Target, ABC-three component system middle component 7 from Eubacteriales Family XII. Incertae Sedis: MIFPNKVTSYEQSVLSKLPVIIKEIHKGELSIFTLYELTKSHFEEINEFVFALDVLFLLDVIDGIEGDYIHVEADK

Starting binder, a nanobody: QVQLVESGGGLVQAGGSLRLSCAASERISNFNVMGWFRQAPGKEREFVAAIIIVVDKTDYADSVKGRFTISRDNNKNTISLQMNSLKPEDTAVYYCAAGQSMLLSRRREFYDHWGQGTQVTVSS

Structure prediction before any mutation:
């Protein structure tokens, strides 16, 4: 996939919220549902949260999902 | 409006093979994910296989891993599902789907577009 030629204000808003998720996943292994409950006050809706997870997946911060649990690369 | 049309369903004996195809009305690179789900009578629609177009990565339900292969053909705007070693429990209506969520591609709720389905019946 080629990097997009432009970044919308929606995408800019989501990018600014990535540290909220990163902080929580560095504390330990979390289910996706627990992560959403811990961070949902920072997101307009669940789809925004899901998009943020996909961004972290593309950035290799999130390696994948196993069952309901988020798999995180070490040192990320 | 995005249209997805499945083909290739039918009746096959246990141990046989079938190849499903799904034609999209636009370029499949417009989606982040395409996949196959199935629904047997009286059951909920369940995940079968997905291909994450962006990174060209495949994922399979445990019940079909090693027997089914999802593939794509960008030139024809299609995805396919090669189904080998078919079992009676594979009997279902098979649906093609397209969406944007990569990490949650096993969850039917994150697919925006669906085909009408094609019947696969595996006789013993």
């Amino acid at each position: 996939m080629i990097f997009p030629n432009k970044v919308t204000s929606y995408e800019q808003s989501v990018l600014s919220k990535l540290p909220v998720i990163i902080k929580e996943i560095h504390k330990g292994e979390l289910s996706i549902f627990t992560l959403y409950e811990l961070t949902k006050s920072h997101f307009e809706e669940i789809n925004e949260f899901v998009f943020a997870l996909d961004v972290l997946f593309l950035l290799d911060v999130i390696d994948g999902i196993e069952g309901d649990y988020i798999h995180v690369e070490a040192d990320k | 409006q995005v249209q997805l049309v499945e083909s290739g369903g039918g009746l096959v004996q246990a141990g046989g093979s079938l190849r499903l195809s799904c034609a999209a009305s636009e370029r499949i690179s417009n989606f982040n994910v395409m996949g196959w789900f199935r629904q047997a009578p009286g059951k909920e629609r369940e995940f079968v296989a997905a291909i994450i177009i962006v990174v060209d990565k495949t994922d399979y339900a445990d019940s079909v891993k090693g027997r089914f292969t999802i593939s794509r053909d960008n030139n024809k705007n299609t995805i396919s599902l090669q189904m080998n070693s078919l079992k009676p429990e594979d009997t279902a209506v098979y649906y093609c789907a397209a969406g944007q969520s990569m990490l949650l591609s096993r969850r039917r709720e994150f697919y925006d577009h669906w085909g009408q389905g094609t019947q696969v019946t595996v006789s013993s």

The target site combines helical residues I32, V50, L53, D54, F57 and L58, a strand from D63 to E66, and loop residues G67 and D68. Numbering is sequential along each chain, not by antibody convention. All structures and outcomes here are computed predictions, not measurements. Each round mutates the template, the best binder so far.

## Round 1

Problem: Does M102K leave predicted binding unchanged?

Solution: No, it goes down. M102, in the binder's CDR3, rests against target D54, F57 and L58, with a backbone hydrogen bond to D54. The lysine variant has no reliable placement, perhaps because charge suits this largely oily patch poorly.

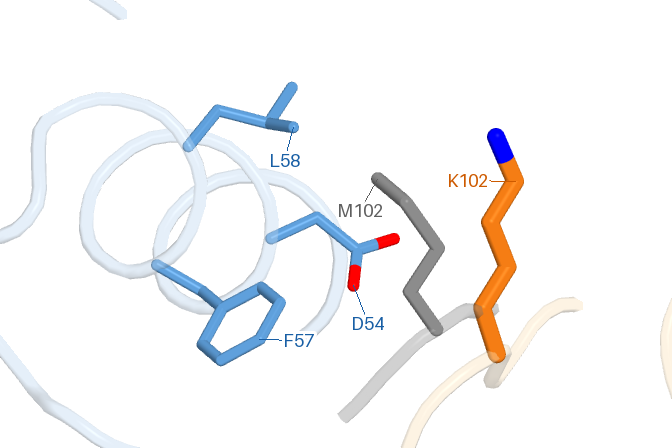
M102K beside target D54, F57 and L58, with the old side chain gray, the new orange and target residues blue. The close-ups each come from a single predicted structure, whose polar contacts are dashed; the text counts only contacts that most of the models share.

## Round 2

Problem: Is any binding benefit expected from L104R?

Solution: None, it is a predicted liability. The leucine nestles among target I32, V50 and I65, which offer arginine's charge no partner. That may explain why the variant's position is uncertain.

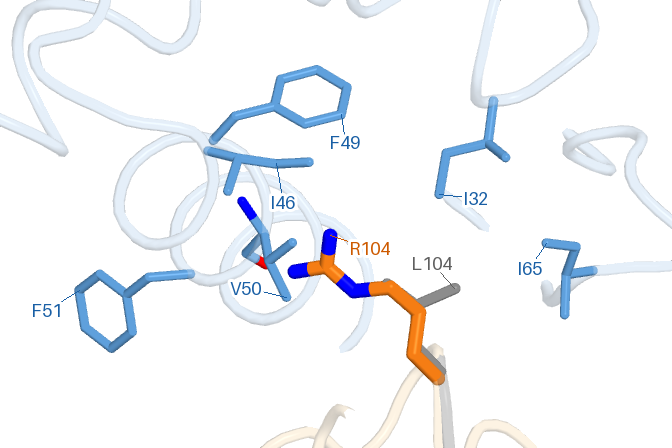
L104R overlaid on the template's pose, near target I32, V50 and I65.

## Round 3

Problem: Evaluate the effect of M102Y and L103N on affinity.

Solution: Predicted affinity decreases. Binder L103 lies against target L53, F57, I62, G64 and I65. Both mutations bring polar groups to hydrophobic surface, a plausible reason that no dependable complex emerges.

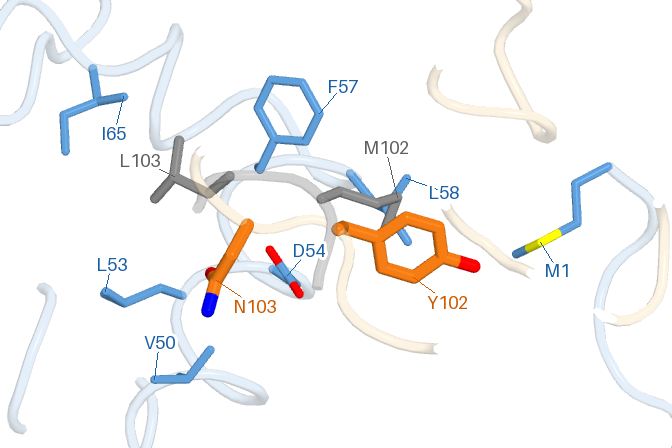
M102Y and L103N overlaid on the template's pose, near target L53, F57 and L58.

## Round 4

Problem: Do N32G, S101Y and M102P strengthen or weaken the complex?

Solution: They are predicted to weaken it. Binder N32, in CDR1, has no steady contact, S101 grazes target V50 and D54, and M102 is central. The variant cannot be placed with confidence, so no single cause stands out.

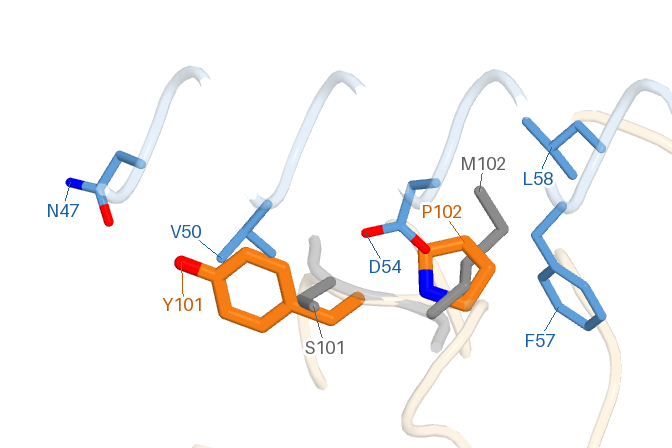
S101Y and M102P near target V50, D54, F57 and L58.

## Round 5

Problem: Will V54D, S101M and F110L let the binder engage more strongly?

Solution: No, less strongly in the model, and its placement is unclear. Binder V54, in CDR2, skims target L58, while F110 covers target V50. Adding charge beside leucine or removing the ring could each hurt, and S101M may contribute.

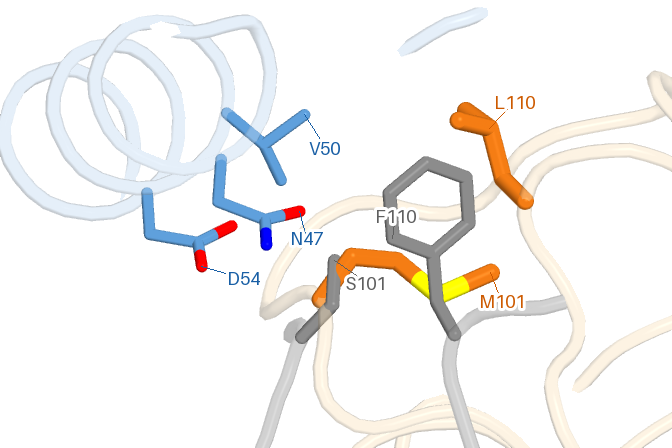
S101M and F110L near target N47, V50 and D54.

## Round 6

Problem: Do L103A and L104F leave predicted binding unchanged?

Solution: No, it goes up, and this becomes the template. Alanine gives up several of leucine's contacts but keeps the backbone hydrogen bond to target D54 and adds one to target I65's backbone. F104 meets target V50, L53 and I65, trading I32 for L53.

Binder S101 also gains a hydrogen bond to target D54, and binder R106 a salt bridge with target E66. Together, the small residue and the ring may seat the loop closer to the strand.

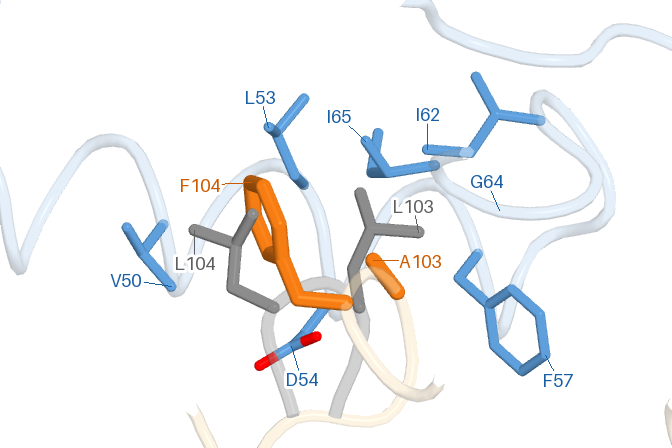
L103A and L104F among target V50, L53, D54 and I65.

## Round 7

Problem: Is there any binding benefit from I52F, M102F and R107N?

Solution: None, the set is a predicted liability. The new rings only reproduce existing contacts, including position 52's with target F57. Asparagine loses R107's salt bridge to target D68 and hydrogen bond to target G67's backbone. These losses need not be the cause, since the rings may also fit less comfortably.

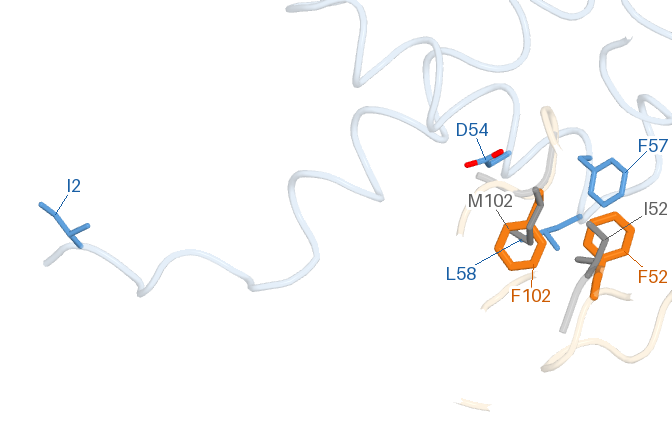
I52F and M102F near target D54, F57 and L58.

## Round 8

Problem: Evaluate the effect of Q100F, S101W and A103D on affinity.

Solution: Predicted affinity decreases sharply, with no trustworthy pose. All three positions adjoin target D54. Aspartate at 103 would put like charges together, and tryptophan may crowd the spot where serine forms its hydrogen bond.

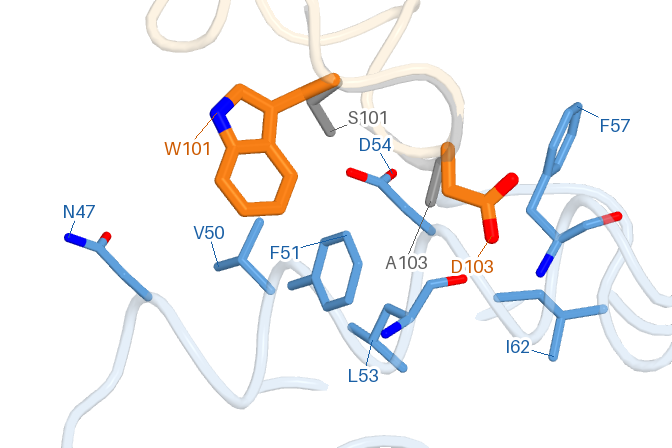
S101W and A103D overlaid on the template's pose, near target L53 and D54.

## Round 9

Problem: Do V54I and F104I strengthen or weaken the complex?

Solution: They weaken it greatly in the prediction, leaving the binder's position unresolved. Binder V54 has no steady contact here, so suspicion falls on F104I. A branched side chain may not replace the flat ring against target V50, L53 and I65.

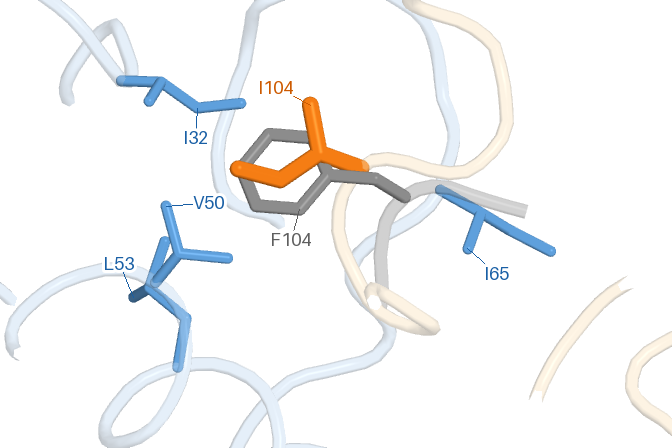
F104I among target I32, V50, L53 and I65.

## Round 10

Problem: Will V54I, V55I and M102P let the binder engage more strongly?

Solution: Yes, more strongly by prediction, and all three enter the template. Both CDR2 isoleucines lightly touch target L58, and I55 also reaches target F57. Proline keeps methionine's neighbors but, lacking a backbone NH, loses the hydrogen bond to target D54. Binder A103 shifts from target L53 to F57.

Proline may stiffen the loop usefully. V54I and M102P each appear in an earlier losing set, so context matters.

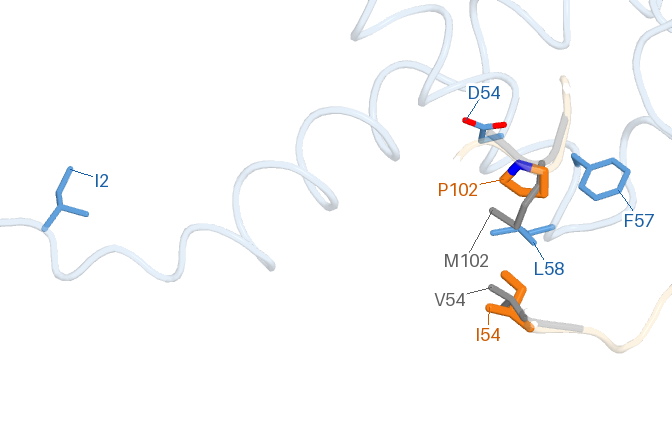
V54I and M102P near target D54, F57 and L58.

## Round 11

Problem: Does S105R leave predicted binding unchanged?

Solution: No, it goes up, and R105 joins the template. Serine makes no steady contact, whereas arginine hydrogen-bonds to target D63's backbone, probably thanks to its reach. Target F57 gains firmer contact with binder I55 and loses binder A103.

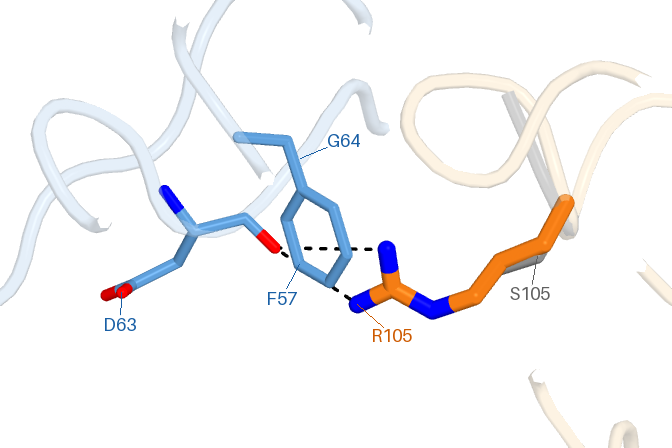
S105R beside target F57, D63 and G64.

## Round 12

Problem: Is any binding benefit expected from R107L?

Solution: No benefit and no harm are predicted, so the template stays. Leucine only brushes target I65 and G67, dropping the bonds to target G67 and D68, while binder A103 regains target F57. The salt bridge seems dispensable, perhaps because water competes for it.

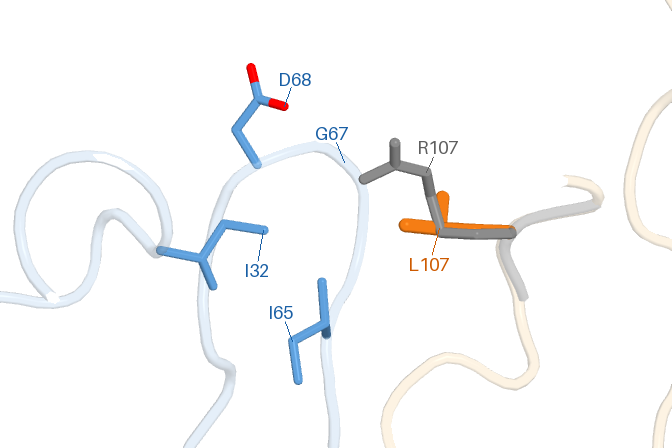
R107L near target I65, G67 and D68.

## Round 13

Problem: Evaluate the effect of F104W, R106Q and R107E on affinity.

Solution: Predicted affinity decreases steeply. Tryptophan keeps phenylalanine's contacts and adds a hydrogen bond to target V50's backbone. However, glutamine loses the salt bridge to target E66, and glutamate replaces a positive charge near target D68 with a negative one. Poorer charge matching is a likely cause, though tryptophan's bulk could contribute.

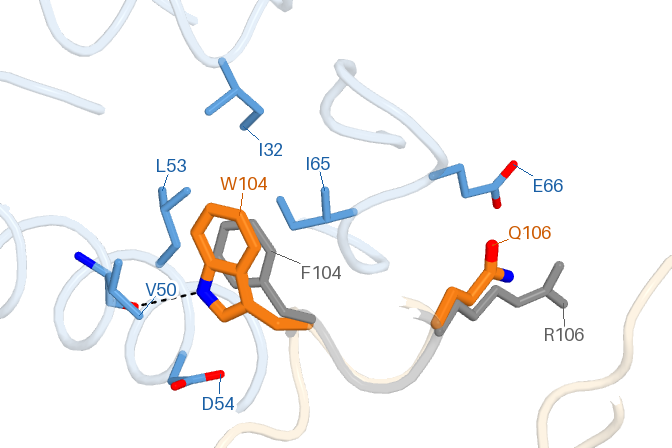
F104W and R106Q near target V50, I65 and E66.

## Round 14

Problem: Do Q100R, S101H and R107K strengthen or weaken the complex?

Solution: They are predicted to strengthen it, and the template takes all three. Histidine preserves the hydrogen bond to target D54 while pressing against both D54 and target V50. R100, like glutamine, only grazes that aspartate, though its charge may help. K107 keeps the bond to target G67 without the salt bridge.

Binder A103 and R105 gain contact with target F57, while F104 loses target I32. The credit cannot be divided.

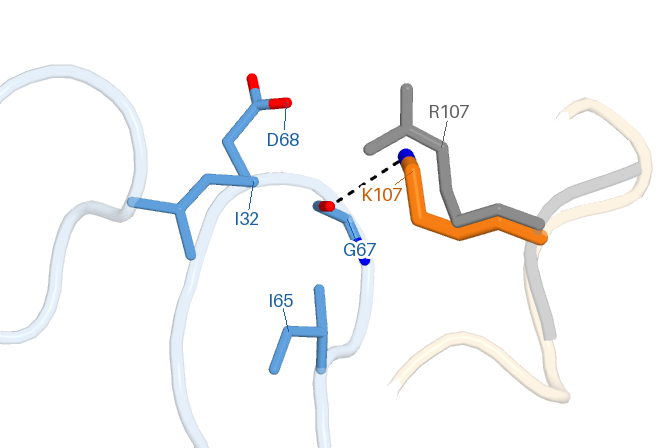
R107K near target I65, G67 and D68.

## Round 15

Problem: Will F110I let the binder engage more strongly?

Solution: No, far less strongly in the model. Isoleucine loses the ring's contact with target V50, and binder P102 slips off target L58. This suggests that F110 also supports the loop's placement.

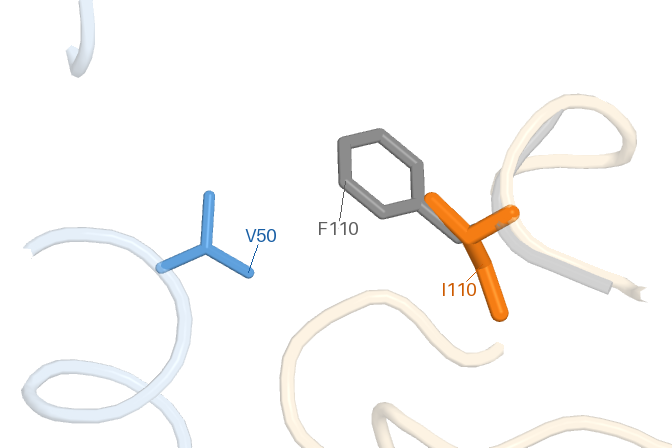
F110I beside target V50.

## Round 16

Problem: Do P102R and F104Y leave predicted binding unchanged?

Solution: No, it drops substantially, and no convincing complex forms. Arginine brings charge to target F57 and L58, as lysine does in round 1. Tyrosine adds a hydroxyl where phenylalanine meets target V50, L53 and I65. Either could be costly to bury.

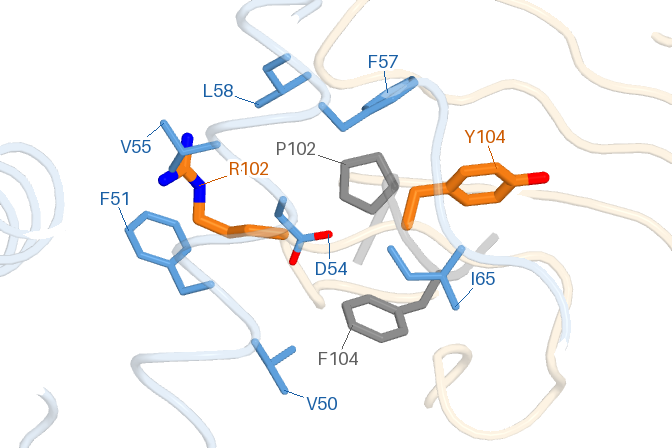
P102R and F104Y overlaid on the template's pose, near target V50, F57, L58 and I65.

## What the target wants

The best design is the round 14 template, predicted to bind far better than the start: QVQLVESGGGLVQAGGSLRLSCAASERISNFNVMGWFRQAPGKEREFVAAIIIIIDKTDYADSVKGRFTISRDNNKNTISLQMNSLKPEDTAVYYCAAGRHPAFRRKREFYDHWGQGTQVTVSS

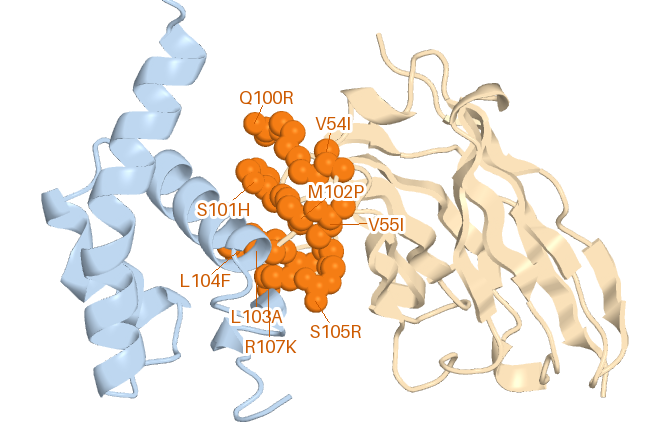
The final complex, with the target pale blue, the binder pale orange and side chains changed from the start as orange spheres.

The predictions favor a hydrophobic center, supplied mainly by CDR3. Binder P102 and CDR2 isoleucines 52, 54 and 55 cover target F57 and L58. Small A103, whose backbone bonds to target D54 and I65, works in partnership with F104 against target V50, L53 and I65. F110's ring on target V50 is the best-isolated requirement.

Around this center they favor hydrogen-bond donors and positive charge: binder H101 for target D54, R105 for target D63's backbone, and R106 for target E66. Position 107 accepts arginine or leucine, and lysine in the final combination.

They disfavor positive charge at binder 102 or 104 and isoleucine at 110. Less certainly, since these come only in combinations, they disfavor acidic residues at 103 or 107 and other replacements for F104.